An arginine reached out from a strand of the DNA transformation protein TfoX, from Verrucomicrobiota, and met both chains of an antibody Fv. It formed a salt bridge with the heavy chain and hydrogen bonds with the light chain's backbone. All structures and binding effects described here were computed, not measured in a laboratory.

Target: MPKPNEFVSHLLDLLRPLGDVRARAMFGGWGFYHAEKMFALVAFETFFVKADEASRTEFESLGLEPFTYEASGGKRAVMAYFTVPSDALESSPMLCDWARKGIEAAARAADGKRKAKPATRKPRHSRI

Starting design: VH: EVQLVESGGGLVQPGGSLRLSCAASGFISGGREMHWVRQAPGKGLEWVASINTYNGKTYYADSVKGRFTISADTSKNTAYLQMNSLRAEDTAVYYCARTLSYGILAYWGQGTLVTVSS VL: DIQMTQSPSSLSASVGDRVTITCRASQSISNYLAWYQQKPGKAPKLLIYSASTLQSGVPSRFSGSRSGTDFTLTISSLQPEDFATYYCQQGELFILTFGQGTKVEIK

Predicted structure:
Amino acid sequence: MPKPNEFVSHLLDLLRPLGDVRARAMFGGWGFYHAEKMFALVAFETFFVKADEASRTEFESLGLEPFTYEASGGKRAVMAYFTVPSDALESSPMLCDWARKGIEAAARAADGKRKAKPATRKPRHSRI
Amino acid sequence: EVQLVESGGGLVQPGGSLRLSCAASGFISGGREMHWVRQAPGKGLEWVASINTYNGKTYYADSVKGRFTISADTSKNTAYLQMNSLRAEDTAVYYCARTLSYGILAYWGQGTLVTVSS
Amino acid sequence: DIQMTQSPSSLSASVGDRVTITCRASQSISNYLAWYQQKPGKAPKLLIYSASTLQSGVPSRFSGSRSGTDFTLTISSLQPEDFATYYCQQGELFILTFGQGTKVEIK
Repeated sequence: MPKPNEFVSHLLDLLRPLGDVRARAMFGGWGFYHAEKMFALVAFETFFVKADEASRTEFESLGLEPFTYEASGGKRAVMAYFTVPSDALESSPMLCDWARKGIEAAARAADGKRKAKPATRKPRHSRI
Repeated sequence: EVQLVESGGGLVQPGGSLRLSCAASGFISGGREMHWVRQAPGKGLEWVASINTYNGKTYYADSVKGRFTISADTSKNTAYLQMNSLRAEDTAVYYCARTLSYGILAYWGQGTLVTVSS
Repeated sequence: DIQMTQSPSSLSASVGDRVTITCRASQSISNYLAWYQQKPGKAPKLLIYSASTLQSGVPSRFSGSRSGTDFTLTISSLQPEDFATYYCQQGELFILTFGQGTKVEIK
């Protein structure tokens, strides 16, 4: 298994108070899991936290930006995973607060799948 | 208190070069997409170029491909536009802009004027 | 590339009028459309993003809507400070495009 790089190890250290946080290597990055649900990801040395309709406005009102990549045809593909404020990356209490928002969003998404939500494009948890 | 400040505009002869800078400050996280948009006198907005600071990928309007190069120095929160082989039709106010999400240019600088005239 | 066809190119209206500006995309852009206001000598200002969401600090008389590839900016009761040029812009592609602009003049 590939070892976490220095950035991912730093994040795992800061997130330790949450308990049950695991990082899994993915193509192009790392997935962060709590209770077997992906709540965050790392791509290009940047940490992104899952958001949904309930939490999105909080991220957007602060000018935090979603993970975006180029899909076929030059199309913008946007995942519902947002950056955190830069100072949270140096503070275990702050990072855990932001991570909890992702954990809650992941939990809500699991509830929505049990209720057979209408088809929408969702990020693939195994890819970045 | 977020700011984008352009600099480097001026008068240049056709065939000349200029380098524009866009310094970003006051954002609570680093910029991801930095864009240049220009406006010729009395004309509409024309998107010119962008850079994705995650992976360094760049995009250009056809009118500037091969002549302009966008780059970024993330340690300085600064984007650059190197403009070579300038033509009279490149005369415009050049704005830098930063996305919020979904390709939306939520933050704009004040603009810097580039005049290409003999 | 995606062409954005904006109409009308200009209009004149009185204070209090309802003003409607339209923008048509040459292909689907989902909700990746923004509306900007630009006053002479100033940078553009974001009014509406995601087709219908008002940017913070924008008066509620501004609204946006979508029907397929047709997008509409509405000013429900035109005010003197709304004299400006308005642009639509698609963000579906990484290569962005703007509409040609609509100049709104107060009678």

Antibody residues carry H: (heavy) or L: (light) and are numbered sequentially along each chain. Target residues, such as that arginine, Arg76, have no prefix.

## Candidate 1: The first loops

H:Gly31Asn + L:Ser30Glu replaced a glycine that grazed Glu65 and a serine with no steady contact. The candidate ranked far lower than the start. It had no reliable pose to inspect, though asparagine may have crowded a spot suited to glycine.

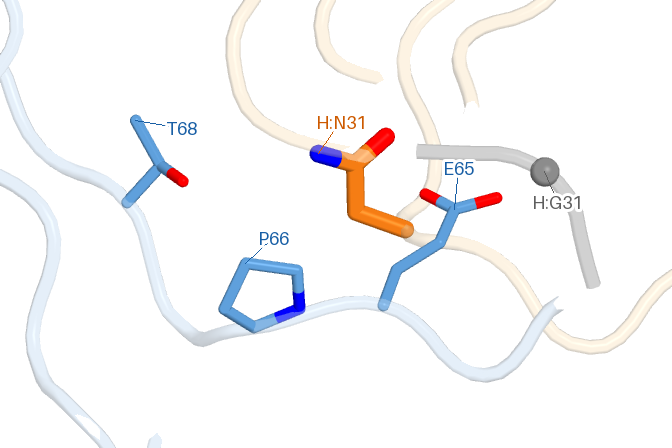
H:Gly31Asn overlaid on the earlier pose, with the old residue gray, the new orange, and target Glu65, Pro66 and Thr68 blue. Dashes in these pictures mark polar contacts in a single prediction; the description keeps to bonds found in a majority of the models.

## Candidate 2: Beside Arg76

L:Gly91Glu + L:Leu96Thr changed a glycine whose backbone hydrogen-bonded to Arg76 and a leucine that brushed it. The predicted loss was large, and the binding geometry uncertain. Glutamate can pair with arginine, but perhaps had no room here.

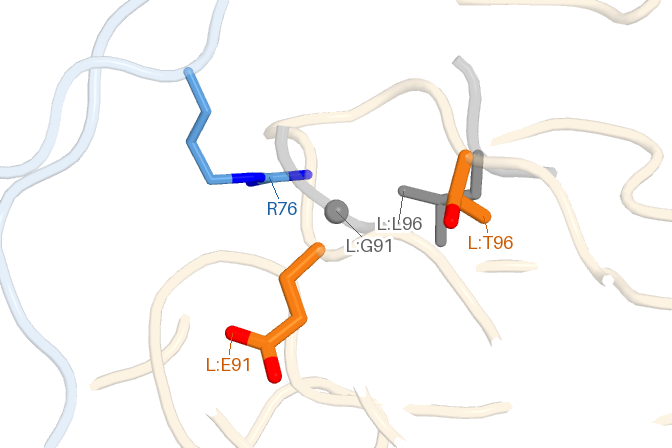
L:Gly91Glu + L:Leu96Thr beside Arg76, overlaid on the earlier pose.

## Candidate 3: Charges for rings

H:Tyr59Arg + L:Phe94Asp removed a tyrosine hydrogen-bonded to Glu70 and a phenylalanine lying against Thr68, Tyr69, Glu70, Lys75 and Arg76. This was a far poorer predicted binder, with no convincing placement. The charged replacements probably could not reproduce the rings' packing.

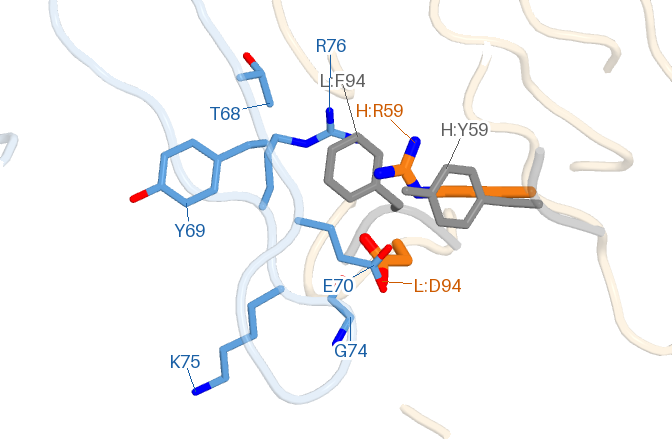
H:Tyr59Arg + L:Phe94Asp near Glu70, Lys75 and Arg76, overlaid on the earlier pose.

## Candidate 4: Around Phe44 and Pro66

The changes were H:Tyr54Phe + H:Leu100Arg + H:Ser101Gly + L:Leu96Pro. The tyrosine had rested on Phe44 and Phe48 and the serine on Pro66, while H:Leu100 skimmed the Glu60 region and L:Leu96 brushed Arg76. The set ranked far lower. Without a dependable pose, no single change could be blamed.

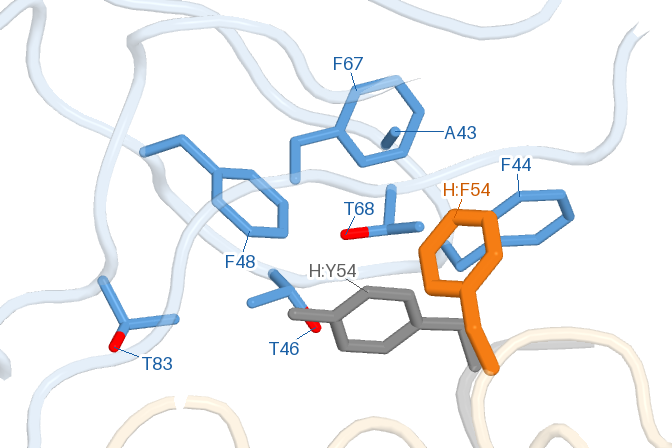
H:Tyr54Phe near Phe44 and Phe48, overlaid on the earlier pose.

## Candidate 5: Heavy-chain polar groups

H:Glu33Tyr + H:Asn55Ser + H:Tyr102Phe + H:Tyr107Phe altered, respectively, a salt bridge to Arg76, packing against Phe44, a hydrogen bond to Arg56 and a faint contact with Gly63. The combination was computed to be strongly unfavorable. No clear pose emerged, but removing Arg76's charge partner plausibly contributed.

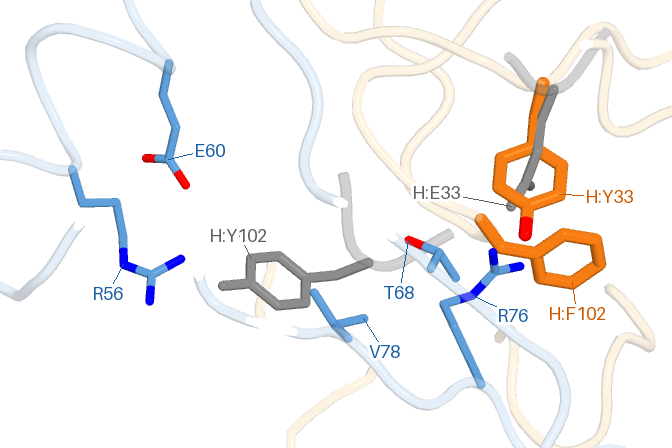
H:Glu33Tyr + H:Tyr102Phe near Arg56, Arg76 and Val78, overlaid on the earlier pose.

## Candidate 6: Along CDR-L3

L:Gly91Asp + L:Glu92Ile + L:Leu96Ala changed two residues whose backbones bonded to Arg76, plus the leucine grazing it. L:Glu92 also leaned on Lys75. A large predicted loss followed, with no trustworthy pose. As in candidate 2, replacing the glycine or shortening the leucine may have distorted the loop.

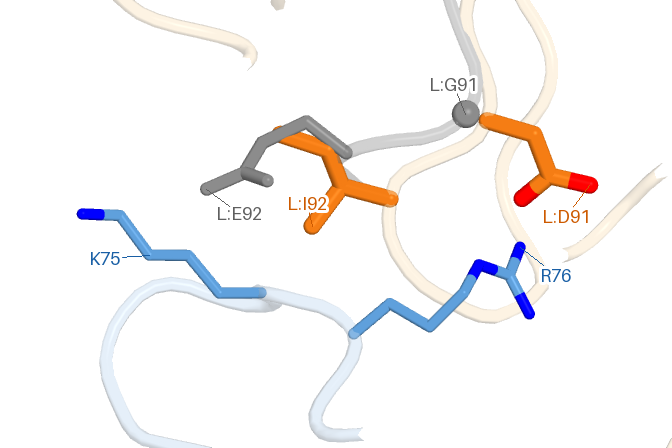
L:Gly91Asp + L:Glu92Ile beside Lys75 and Arg76, overlaid on the earlier pose.

## Candidate 7: Facing the glutamates

In H:Arg32Ile + H:Tyr59Ser + L:Tyr49Phe, the old residues had salt-bridged Glu65, hydrogen-bonded to Glu70 and lightly touched Glu60, respectively. The candidate ranked far lower and could not be placed reliably. The target's carboxylates were probably left short of polar partners.

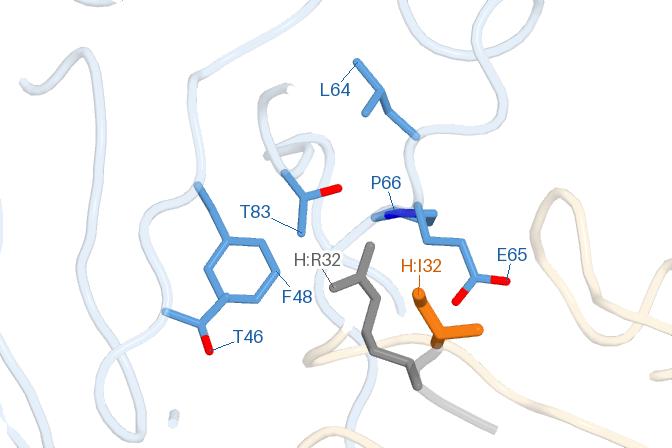
H:Arg32Ile with Phe48, Glu65 and Pro66.

## Candidate 8: Charges in the heavy loops

H:Ser29Asp + H:Gly30Lys + H:Tyr54Arg + H:Tyr59Ser replaced two small residues skimming the surface around Ser86, a tyrosine on Phe44 and Phe48, and another bonded to Glu70. The result was a much poorer predicted binder. Its pose was unresolved, although losing both rings offered a possible explanation.

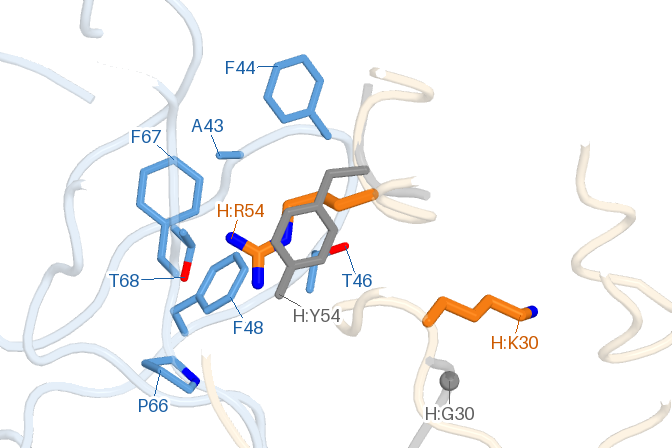
H:Gly30Lys + H:Tyr54Arg with Phe44, Phe48 and Pro66, overlaid on the earlier pose.

## Candidate 9: A histidine and two smaller residues

H:Asn52His + H:Ser101Gly + L:Leu93Ser changed an asparagine with no steady contact, a serine against Pro66 and a leucine against Lys75. It ranked higher than the start and became the working design.

The new residues touched the target faintly at most, but H:Tyr102 and L:Tyr49 gained hydrogen bonds to Glu60. Smaller residues may have let the loops settle differently, though no change was tested alone.

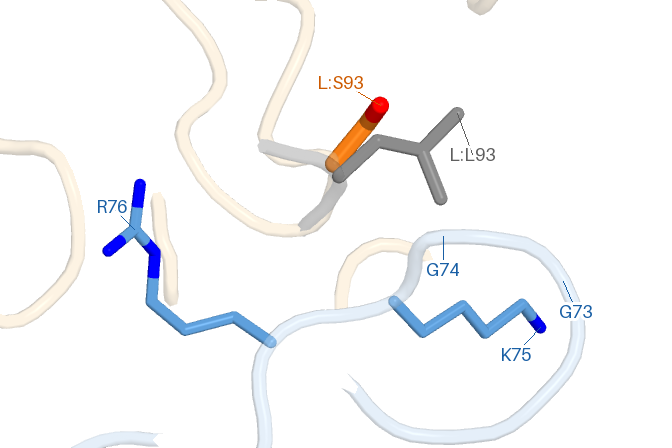
L:Leu93Ser beside Gly74, Lys75 and Arg76.

## Candidate 10: Long, flexible side chains

H:Gly30Arg + H:Leu100Met replaced a glycine grazing Glu65 and Ser86 and a leucine now resting on Glu60. The pair brought a predicted gain and was carried forward.

Both new residues made only glancing contacts, while H:Ile28 gained packing against Leu62 and a backbone hydrogen bond to Ser86. The benefit may have been indirect, through the seating of CDR-H1.

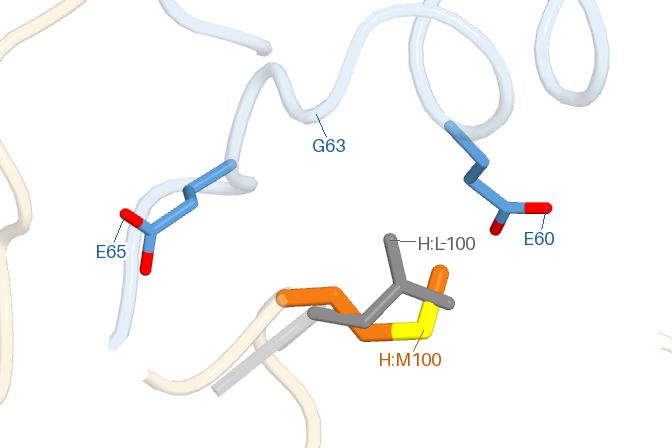
H:Leu100Met near Glu60, Gly63 and Glu65.

## Candidate 11: The light-chain face

Next came L:Ser30Glu + L:Tyr32Phe + L:Glu92Leu + L:Phe94Leu. The serine lacked a steady partner, the tyrosine lay against Arg76 and Val78, the glutamate met Lys75 and Arg76, and the phenylalanine touched Glu70 and Arg76. Computed to be favorable, all four changes joined the working design.

L:Phe32 and L:Leu92 kept their predecessors' contacts, suggesting that neither hydroxyl nor charge was needed there. L:Leu94 retained the packing and added Gly74, including a backbone hydrogen bond. L:Glu30 still had no stable contact, and its acceptance here pointed toward H:Gly31Asn as candidate 1's problem.

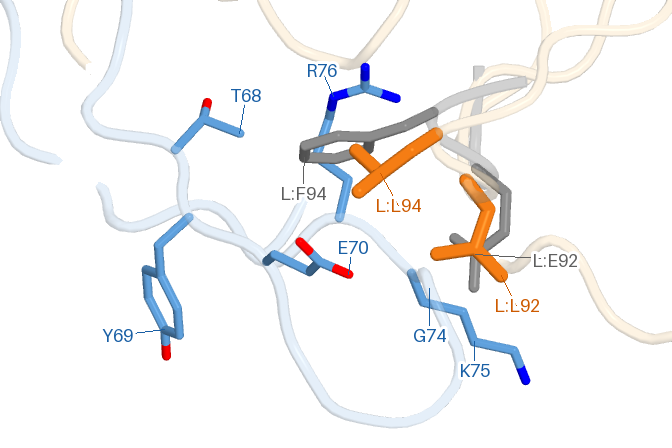
L:Glu92Leu + L:Phe94Leu with Glu70, Gly74, Lys75 and Arg76.

## Candidate 12: A hydroxyl and a glycine

H:Tyr54Phe + H:Gly103Glu changed the tyrosine on Phe44 and a glycine just reaching Arg76. It ranked far below the working design and lacked a credible pose. Glutamate may have crowded CDR-H3, or the missing hydroxyl may have mattered, since candidate 4 shared that change.

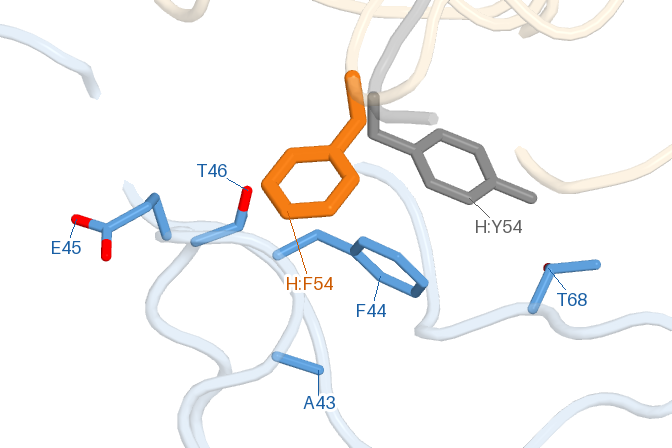
H:Tyr54Phe near Phe44 and Thr46, overlaid on the earlier pose.

## Candidate 13: Larger rings and an arginine

H:Ser29Tyr + L:Tyr49Arg + L:Leu94Trp replaced a serine skimming the Thr83 region, a tyrosine bonded to Glu60 and a leucine against Glu70, Gly74 and Arg76. The predicted loss was large.

Locally, the contacts looked attractive: H:Tyr29 met Thr83 and Ser86, L:Arg49 salt-bridged Glu60, L:Trp94 spread onto Thr68 and Lys75, and H:Tyr102 bonded to Arg56. However, H:Ile28 lost Leu62, Leu64 and its backbone pairing with Ser86. The added bulk may have displaced that anchor.

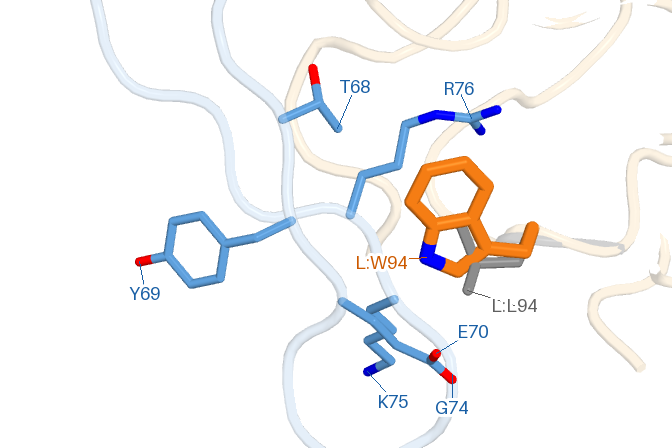
L:Leu94Trp with Thr68, Glu70, Gly74, Lys75 and Arg76.

## Candidate 14: Small residues in CDR-H1 and CDR-L2

H:Ser29Glu + H:Gly31His + L:Ser50Gly changed the serine near Thr83, the glycine grazing Glu65 and a serine without steady contact. This was a far poorer predicted binder.

H:Glu29 hydrogen-bonded to Thr83, and H:His31 only brushed Glu65. Meanwhile, H:Arg32 lost its Phe48 packing and backbone bond to Glu65, and H:Arg98 lost its Glu65 salt bridge. Those losses probably outweighed the new bond.

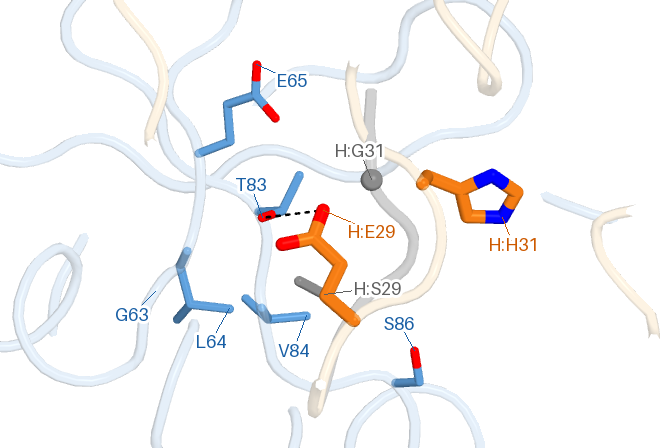
H:Ser29Glu + H:Gly31His near Glu65, Thr83 and Ser86.

## What this target wants

Candidate 11, which also carried the changes from candidates 9 and 10, was the best design and ranked far higher than the start.

Final design: VH: EVQLVESGGGLVQPGGSLRLSCAASGFISRGREMHWVRQAPGKGLEWVASIHTYNGKTYYADSVKGRFTISADTSKNTAYLQMNSLRAEDTAVYYCARTMGYGILAYWGQGTLVTVSS VL: DIQMTQSPSSLSASVGDRVTITCRASQSIENFLAWYQQKPGKAPKLLIYSASTLQSGVPSRFSGSRSGTDFTLTISSLQPEDFATYYCQQGLSLILTFGQGTKVEIK

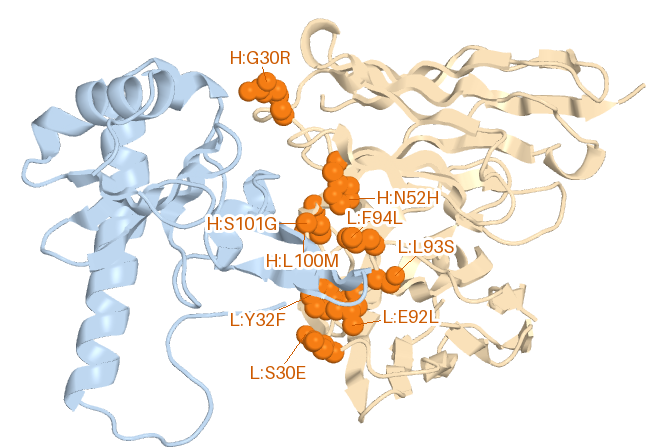
The final complex, with the target pale blue, the binder pale orange and side chains differing from the start as orange spheres.

The predictions favored surrounding Arg76 with an acid at H:Glu33, a ring at L:Phe32 and backbone hydrogen bonds from CDR-L3, where L:Leu92 and L:Leu94 supplied nonpolar packing. They favored a basic or hydrogen-bonding partner for each contacted glutamate: H:Tyr102 and L:Tyr49 for Glu60, H:Arg32 and H:Arg98 for Glu65, and H:Lys57 and H:Tyr59 for Glu70. Hydrophobic contacts completed the interface, with H:Ile28 against Leu62, Leu64 and Pro85, and the H:Tyr54 ring on Phe44.

They disfavored combinations that removed those polar partners, replaced H:Tyr54, enlarged H:Ser29, or added side chains at H:Gly31, H:Gly103 or L:Gly91. Because changes always came in groups, each warning remained an inference. Overall, the predictions favored keeping the existing anchors seated over adding new contacts at their expense.